Side-chain replacements in a minibinder against a nucleotidyltransferase domain

The starting design was a helical minibinder of 77 residues, modelled with its second and third helices against a polymerase beta nucleotidyltransferase domain-containing protein from Actinomycetota. All structures and binding outcomes described here were computed, and none was measured.

Target sequence, possibly one domain of the protein: MVAATAMRDAVIALRQVGARFAYLHGSRAAGHQRAESDIDIAAYFGGTRPPNSFDVLLPPGVDLLVLDNAPLELAGRVAAGGRLLFEDDRAARVRWEAMTRKIYFDELPRITRAHREFAQALLDRSA

Starting binder sequence: MEELVREIIELADRVEREGSLEDARRLKEKAEELARLARERRGEDAGEEAYYTELEEILMRAARVYRALAWYERARA

The predicted pose of the binder on its target:
Amino acid sequence: MVAATAMRDAVIALRQVGARFAYLHGSRAAGHQRAESDIDIAAYFGGTRPPNSFDVLLPPGVDLLVLDNAPLELAGRVAAGGRLLFEDDRAARVRWEAMTRKIYFDELPRITRAHREFAQALLDRSA
Amino acid sequence: MEELVREIIELADRVEREGSLEDARRLKEKAEELARLARERRGEDAGEEAYYTELEEILMRAARVYRALAWYERARA
Repeated sequence: MVAATAMRDAVIALRQVGARFAYLHGSRAAGHQRAESDIDIAAYFGGTRPPNSFDVLLPPGVDLLVLDNAPLELAGRVAAGGRLLFEDDRAARVRWEAMTRKIYFDELPRITRAHREFAQALLDRSA
Repeated sequence: MEELVREIIELADRVEREGSLEDARRLKEKAEELARLARERRGEDAGEEAYYTELEEILMRAARVYRALAWYERARA
């Protein structure tokens, strides 16, 4: 599948199910990927019942992070470095991005320490 | 919760390898259960943020694997 086509189809699908905005993010290390052109999209829905990522039909090769309830580390990376794909609700996007960046950078030292300790624990587990 | 994580990883690997709709349904069911448990416990387990971030990445992979099969099955219907 051509990446431009998959991204277009994903944007259409996300908008149809009520995503208010979405970002392209990612380019993760290959350790968790197949040899491929994964497209990492993060979307915000708002409201009291955002969909689960399983509930949004998306083209193969597209990962979806639902920002509404994402862990702060993942949401923060998107807010800090994601590339905006669309914003049907700019006010919601600006508020979410600003608040998430603020919280993320305030908490980043703690998040970084916790992540290193967890990774070390995984490496030690097979001893 | 760790046994559920192992089951999800194994099911995702089998779905990618073999394309079984039954395994995909089981994968979705177990991933939904893990997502619910993780959200409930994340509020209780302050300070274990890295663990819950890793769980989300596992769930994201499981969803990607499931959706790839679901996408092709719907396109064929």

The binder's third helix supplied most of the interface. Near its beginning, Glu49, Ala50, Tyr51 and Glu54 met a target helix bearing Arg110, Ile111 and Phe118. Its middle lay across target Leu65, Pro71 and Leu74, and toward its end Trp71 covered the target loop from Leu57 to Pro60. Target Phe54 sat between the second and third helices, among binder Lys28, Ala31, Ala63 and Tyr66. Each mutant was made from, and compared with, the best design so far, called the template.

Replacing binder threonine 53 with tryptophan lowered predicted affinity. The threonine, in the third helix, had hydrogen-bonded to target Glu73 and rested against Leu74. The mutant could not be placed reliably on the target, but an indole ring was probably too bulky for a site that suited a small hydroxyl-bearing side chain.

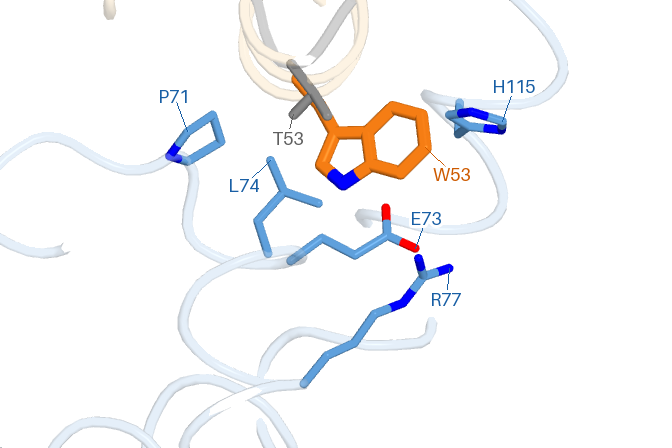
Binder threonine 53 (gray) to tryptophan (orange), with target residues including Glu73 and Leu74 in blue. In every panel, a dashed line is a polar contact in that particular model; the text goes by what most predictions agree on, which may be fewer bonds.

The modelled interface deteriorated when binder arginine 64 was changed to isoleucine. From the third helix, the arginine had lain against target Asp63 and formed a salt bridge with it. Isoleucine has no charge to offer a carboxylate, which may explain why no dependable bound arrangement emerged.

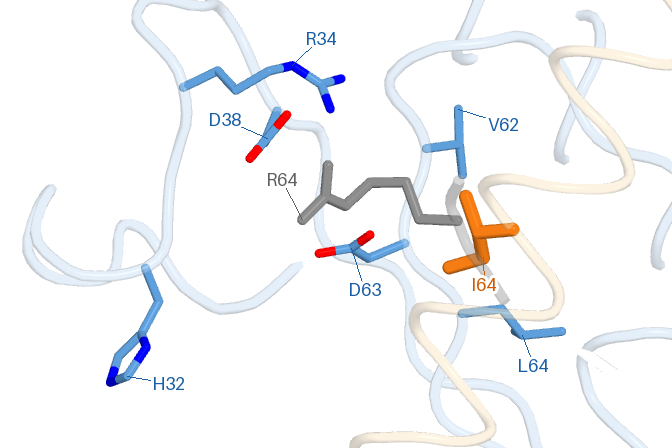
Arginine 64 to isoleucine, with the mutant laid onto the template's pose near target Asp38, Val62 and Asp63.

Arginine 64 to glutamine was inferior by the score, and its position on the target was also uncertain. Glutamine can donate hydrogen bonds, but it is neutral and shorter than arginine. Together, the two replacements suggested that target Asp63 called for positive charge and reach, beyond mere polarity.

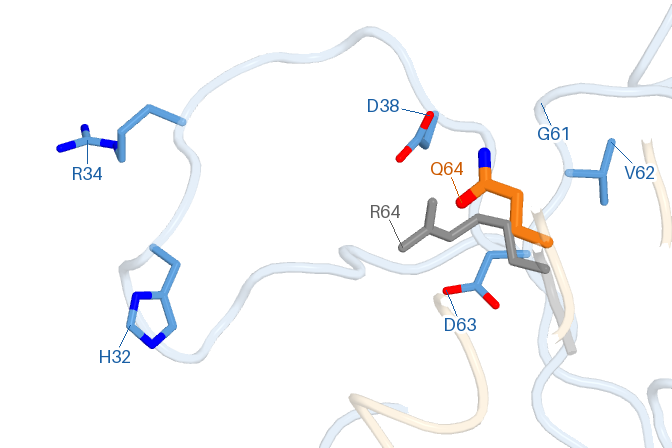
Arginine 64 to glutamine, near target Asp38, Val62 and Asp63.

Changing binder aspartate 13 to glutamate left predicted affinity about the same. Neither side chain made a persistent contact with the target from this position in the first helix, and the charge was conserved. The starting design remained the template.

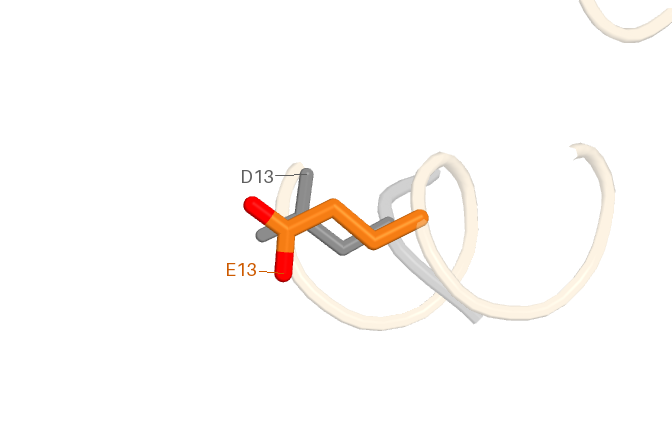
Aspartate 13 to glutamate, with no target residue near enough to be drawn.

With binder glutamate 49 changed to tyrosine, the modelled interface improved. The glutamate had formed a salt bridge with target Arg110 and touched Ile111. Tyrosine gave up the ion pair but lay against target Leu72, Arg110, Ile111 and Ala114 and hydrogen-bonded to Glu107. Elsewhere, binder Lys28 gained a salt bridge with target Asp55. A broad ring with a polar tip apparently suited this partly nonpolar surface better than a carboxylate did. Tyr49 was carried forward.

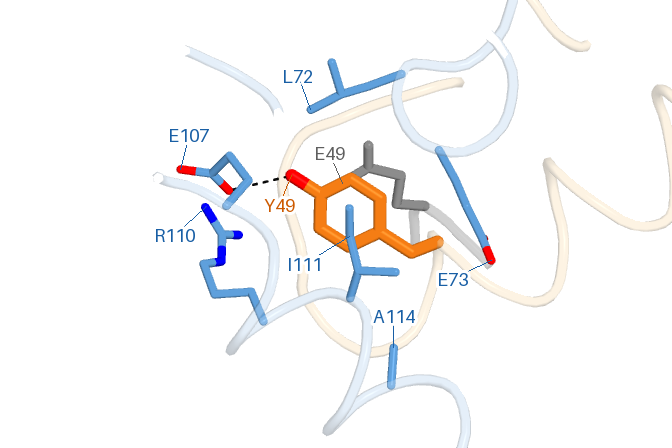
Glutamate 49 to tyrosine, among target Leu72, Glu107, Arg110, Ile111 and Ala114.

Binder glutamate 54 to threonine was expected to enhance affinity. The glutamate, in the third helix, had pressed against target Phe118, whereas threonine only grazed it. Less contact can be favorable when the contact is poorly matched, and the gain may have come from withdrawing a charged group from a nonpolar ring. This mutant became the template.

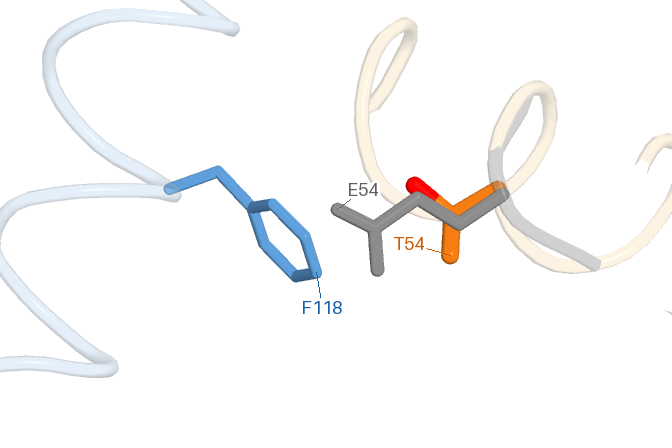
Glutamate 54 to threonine, beside target Phe118.

Predicted affinity fell sharply on changing binder glutamate 56 to isoleucine. The glutamate had stretched from the third helix across target Leu65, Pro71 and Leu74, and the mutant had no well-defined binding mode. Those nonpolar neighbors did not explain the loss. Possibly the flexible, unbranched stem of glutamate fitted where a side chain branched near the backbone could not.

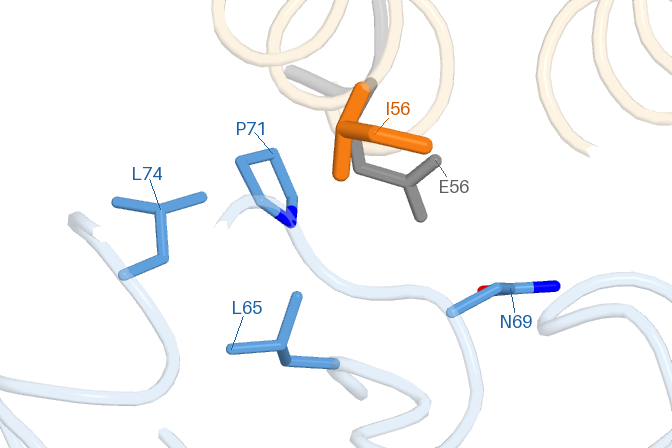
Glutamate 56 to isoleucine, near target Leu65, Pro71 and Leu74.

Binder alanine 31 to isoleucine was expected to hurt considerably. The alanine's methyl group, on the second helix, had been in direct contact with target Phe54. No reliable complex was obtained for the mutant, plausibly because the larger side chain took up space that the target's ring needed.

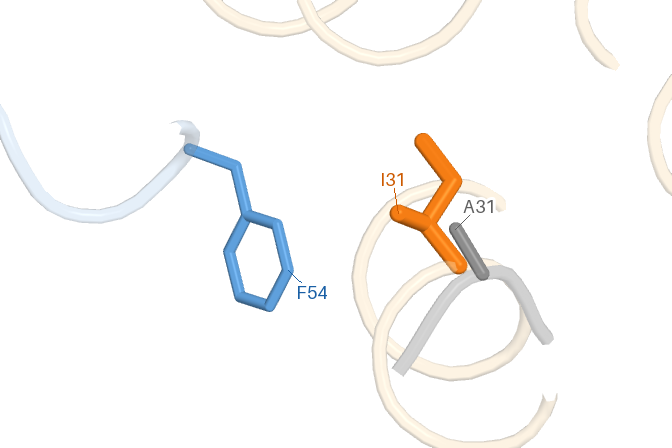
Alanine 31 to isoleucine, beside target Phe54.

Returning binder tyrosine 49 to glutamate made the modelled interface deteriorate markedly. The salt bridge with target Arg110 reappeared, but the ring's broad packing and its hydrogen bond to target Glu107 were gone, and binder Thr53 no longer packed against target Glu73. The ion pair seemed a poor exchange, and the template kept Tyr49.

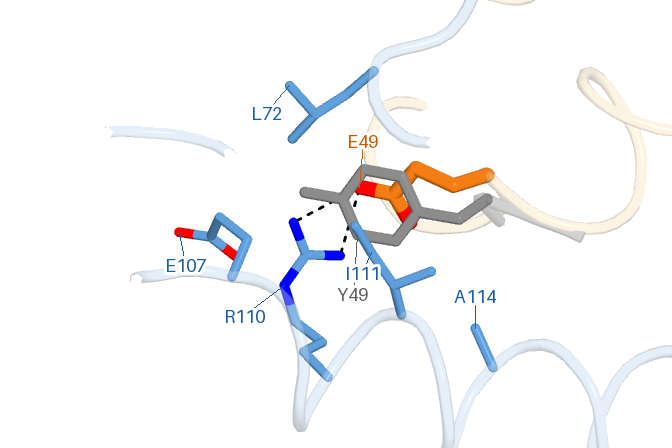
Tyrosine 49 to glutamate, with target Leu72, Glu107, Arg110, Ile111 and Ala114.

When binder alanine 31 was changed to glycine, predicted affinity rose. Glycine scarcely reached target Phe54, but binder Ala62 now met that ring, and binder Glu32 settled against target Asn52. Glycine usually costs a helix some stability, yet removing the methyl group here may have let the target sit more snugly, a reading consistent with the isoleucine result. Gly31 joined the template.

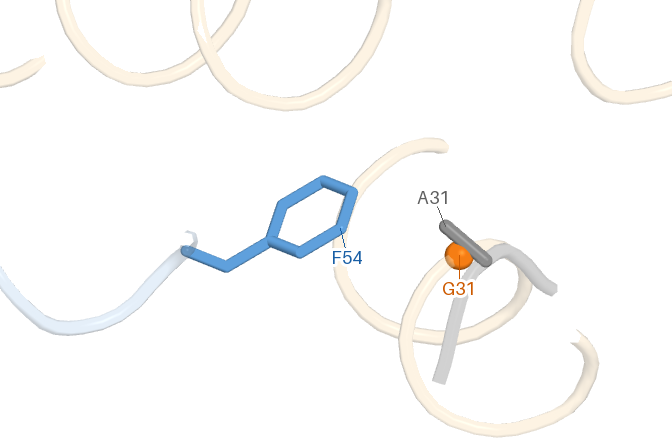
Alanine 31 to glycine, beside target Phe54.

Binder leucine 59 to histidine was far inferior by the score. The leucine, in the third helix, had only brushed target Phe54, while histidine packed directly against it. The added contact did not itself explain the loss, although a polar ring may have crowded the phenylalanine in this arrangement. The template was unchanged.

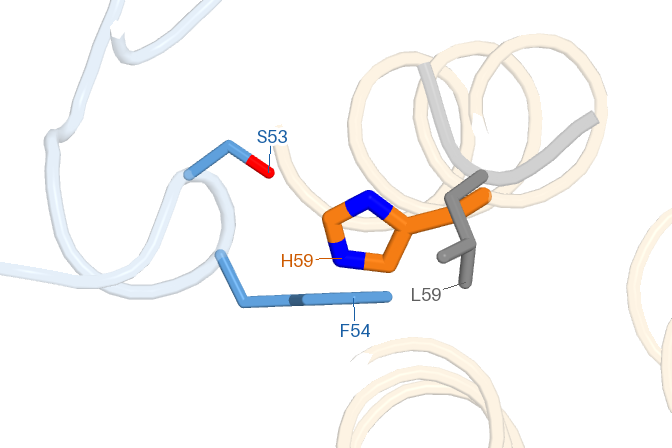
Leucine 59 to histidine, near target Ser53 and Phe54.

Changing binder threonine 53 to isoleucine was expected to reduce affinity greatly. Isoleucine still lay against target Glu73 and Leu74 and also reached Pro71, but the hydrogen bond to Glu73 disappeared, and binder Tyr49 lost contact with target Leu72. Because isoleucine shares threonine's branching, this result and the tryptophan mutant pointed to the value of a hydroxyl on a small side chain.

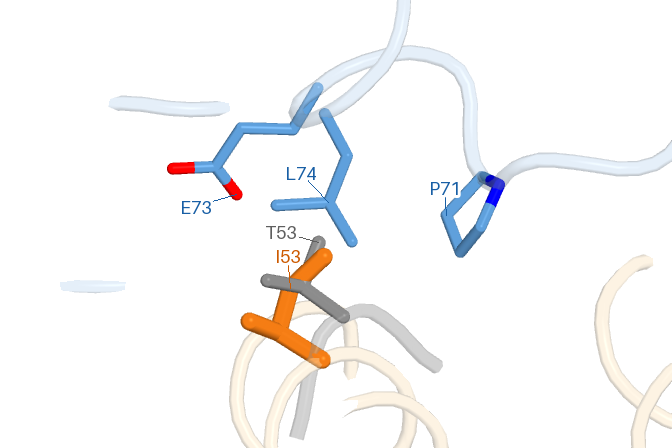
Threonine 53 to isoleucine, with target Pro71, Glu73 and Leu74.

Tyrosine 49 to glutamate, repeated on the binder that now carried Gly31, caused a steep fall in predicted affinity. Glutamate paired with target Arg110 and touched Ile111, but gave up the contacts with Leu72, Glu107 and Ala114. Binder Glu32 also stopped packing against target Asn52. The preference for tyrosine thus held in this background too.

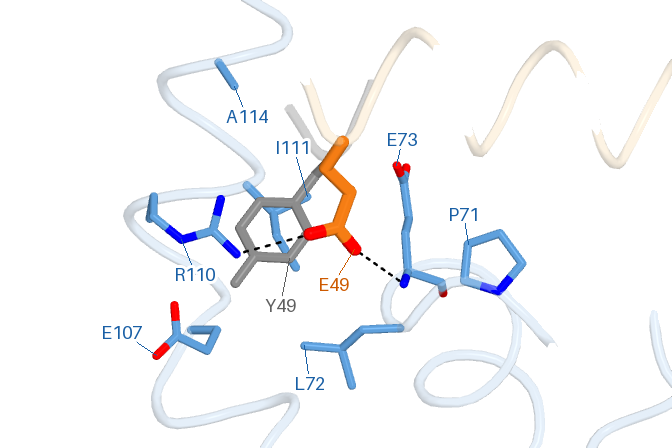
Tyrosine 49 to glutamate, near target residues including Leu72, Glu107, Arg110 and Ile111.

The modelled interface deteriorated severely with binder alanine 63 changed to phenylalanine. This third-helix alanine had fitted against target Ser53 and Phe54, and the mutant could not be positioned with confidence. As at binder position 31, there was probably too little room for a large side chain.

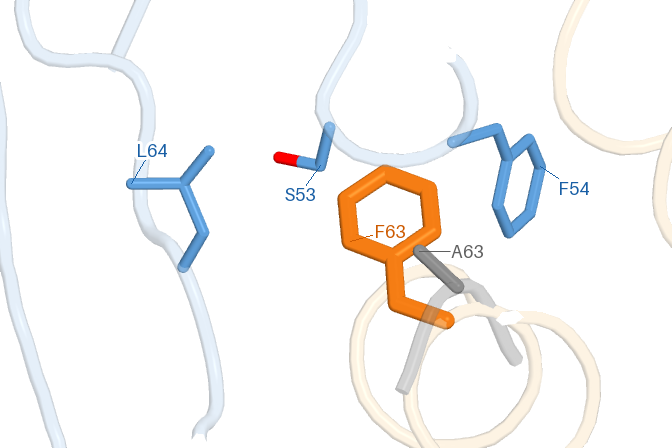
Alanine 63 to phenylalanine, near target Ser53, Phe54 and Leu64.

Binder tyrosine 49 to phenylalanine was expected to hurt. The ring stayed against target Arg110, Ile111 and Ala114, but it no longer engaged Glu107 or Leu72. Since the two side chains differ only by a hydroxyl, the comparison isolated that group, which probably helped through its hydrogen bond to target Glu107. The loss was smaller than with glutamate, suggesting that the ring contributed as well.

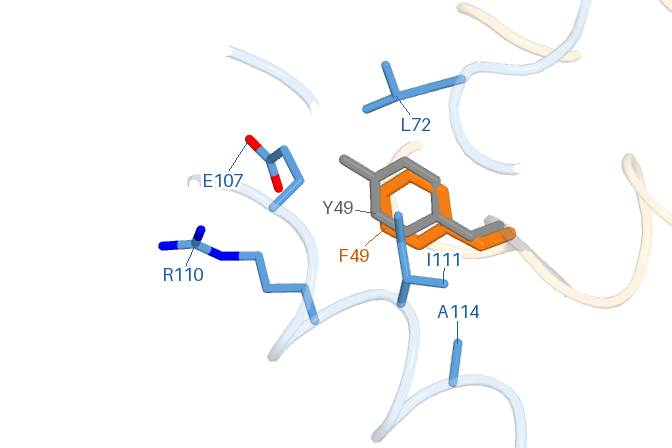
Tyrosine 49 to phenylalanine, among target Leu72, Glu107, Arg110, Ile111 and Ala114.

Replacing binder glycine 47 with tyrosine lowered predicted affinity substantially. The glycine, in the loop before the third helix, had made only glancing contact with target Ala114. The new ring reached target Phe118 and Ala121, but binder Tyr49 lost its hydrogen bond to target Glu107 and its packing against Arg110 and Ala114. The new contacts appeared to come at the expense of more valuable ones.

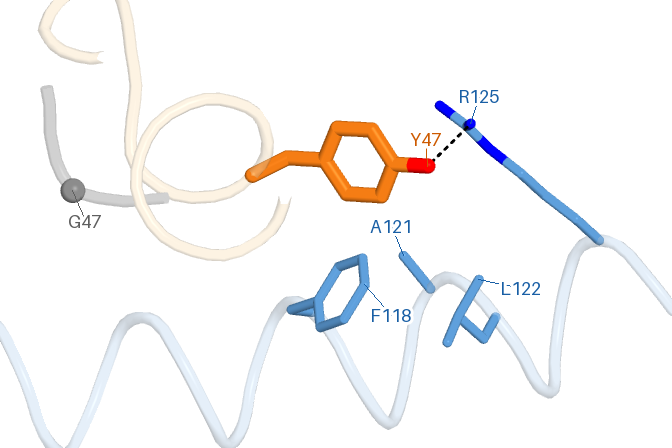
Glycine 47 to tyrosine, with the template laid onto the mutant's pose near target Phe118 and Ala121.

Binder alanine 70 to isoleucine was superior by the score. Near the end of the third helix, alanine had hardly reached target Leu57, whereas isoleucine rested against it. Binder Met60 also gained contact with target Leu64. The larger aliphatic group presumably filled a gap beside a nonpolar partner, and Ile70 was retained.

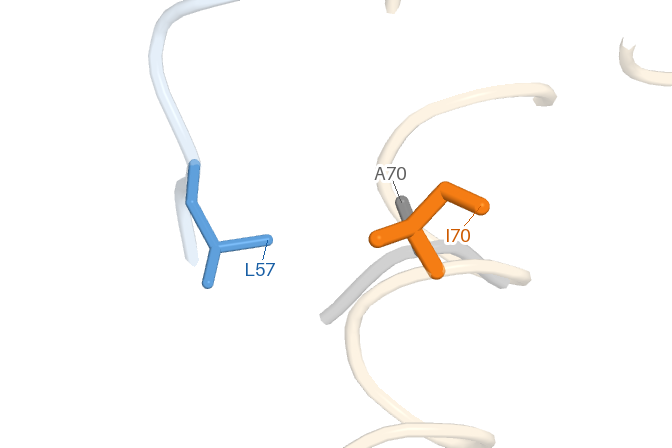
Alanine 70 to isoleucine, beside target Leu57.

A large fall in predicted affinity followed the change of binder arginine 42 to tyrosine. From the second helix, arginine had hydrogen-bonded to the backbone of target Asn69 and leaned on Pro71. Tyrosine kept the proline contact but bonded to the backbone of target Leu72 instead, while binder Met60 lost contact with target Asp63. The rigid ring may have seated the binder less favorably than the flexible arginine.

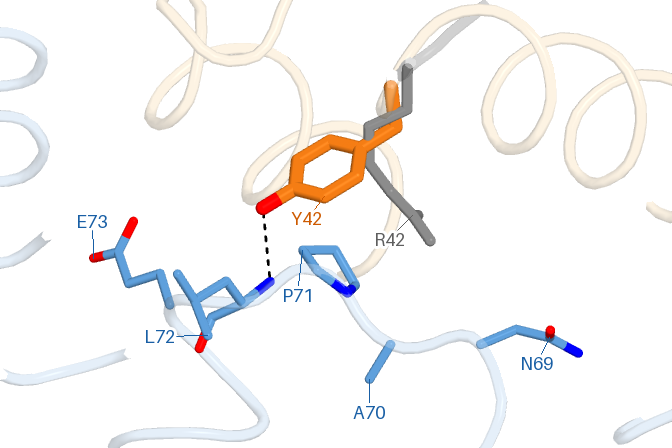
Arginine 42 to tyrosine, near target Asn69, Pro71 and Leu72.

Binder leucine 59 to histidine, made this time on the template carrying Ile70, improved the modelled interface. Leucine had lightly touched target Phe54, and histidine now only skimmed Ser53 and Phe54. Binder Glu32 and Arg67 gained packing against target Phe54. In exchange, binder Met60 left target Leu64, and target Ser53 lost its contact with binder Ala63 and, in this comparison, its hydrogen bond with binder Arg67. The template on which histidine had fared so poorly differed only at position 70, so Ile70 may have altered the fit enough to accommodate it, although the contacts did not establish how. His59 was kept.

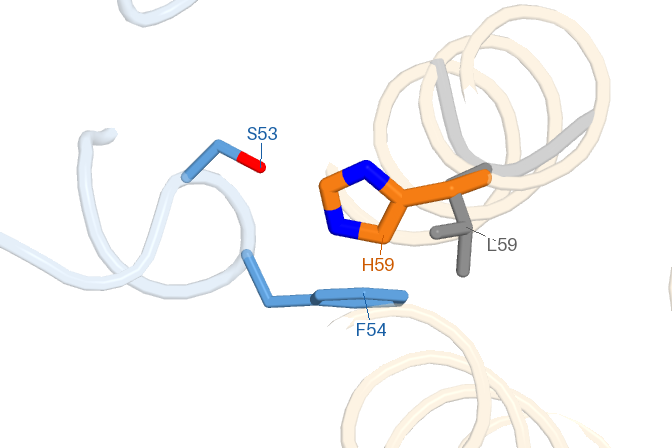
Leucine 59 to histidine, beside target Ser53 and Phe54.

This mutant, combining Gly31, Tyr49, Thr54, His59 and Ile70, was the best of the series. It was far superior to the starting design by the score, and its interface was predicted with confidence.

Final binder sequence: MEELVREIIELADRVEREGSLEDARRLKEKGEELARLARERRGEDAGEYAYYTTLEEIHMRAARVYRALIWYERARA

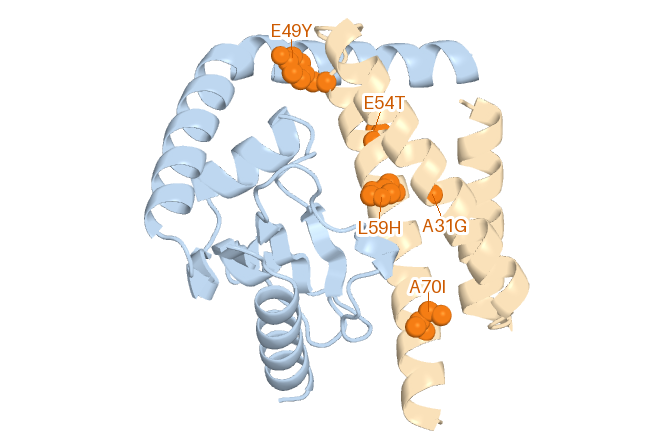
The final complex, with the target pale blue, the binder pale orange and the side chains that differ from the start as orange spheres.

Against this target, the predictions favored a binder whose third helix combined packing with well-placed polar groups. They preferred tyrosine at position 49, with its ring against target Arg110, Ile111 and Ala114 and its hydroxyl at Glu107. They also favored binder Thr53 for target Glu73, binder Glu56 across target Leu65, Pro71 and Leu74, and binder Arg64 for target Asp63 and, in the final model, Asp38. Threonine was preferred to glutamate at binder position 54, near target Phe118, and isoleucine to alanine at 70, near target Leu57. On the second helix, arginine was favored at 42, reaching the backbone of target Asn69. Binder Arg67 and Trp71 also lay along the target's loop, though neither was varied.

Around target Phe54, the predictions favored leaving room, with glycine at binder position 31 and alanine at 63, and they favored histidine at 59 only once Ile70 was present. They argued against bulky side chains at 31 and 63, a large ring in place of Gly47, and replacements that removed the hydroxyl at 49 or 53 or the positive charge at 42 or 64.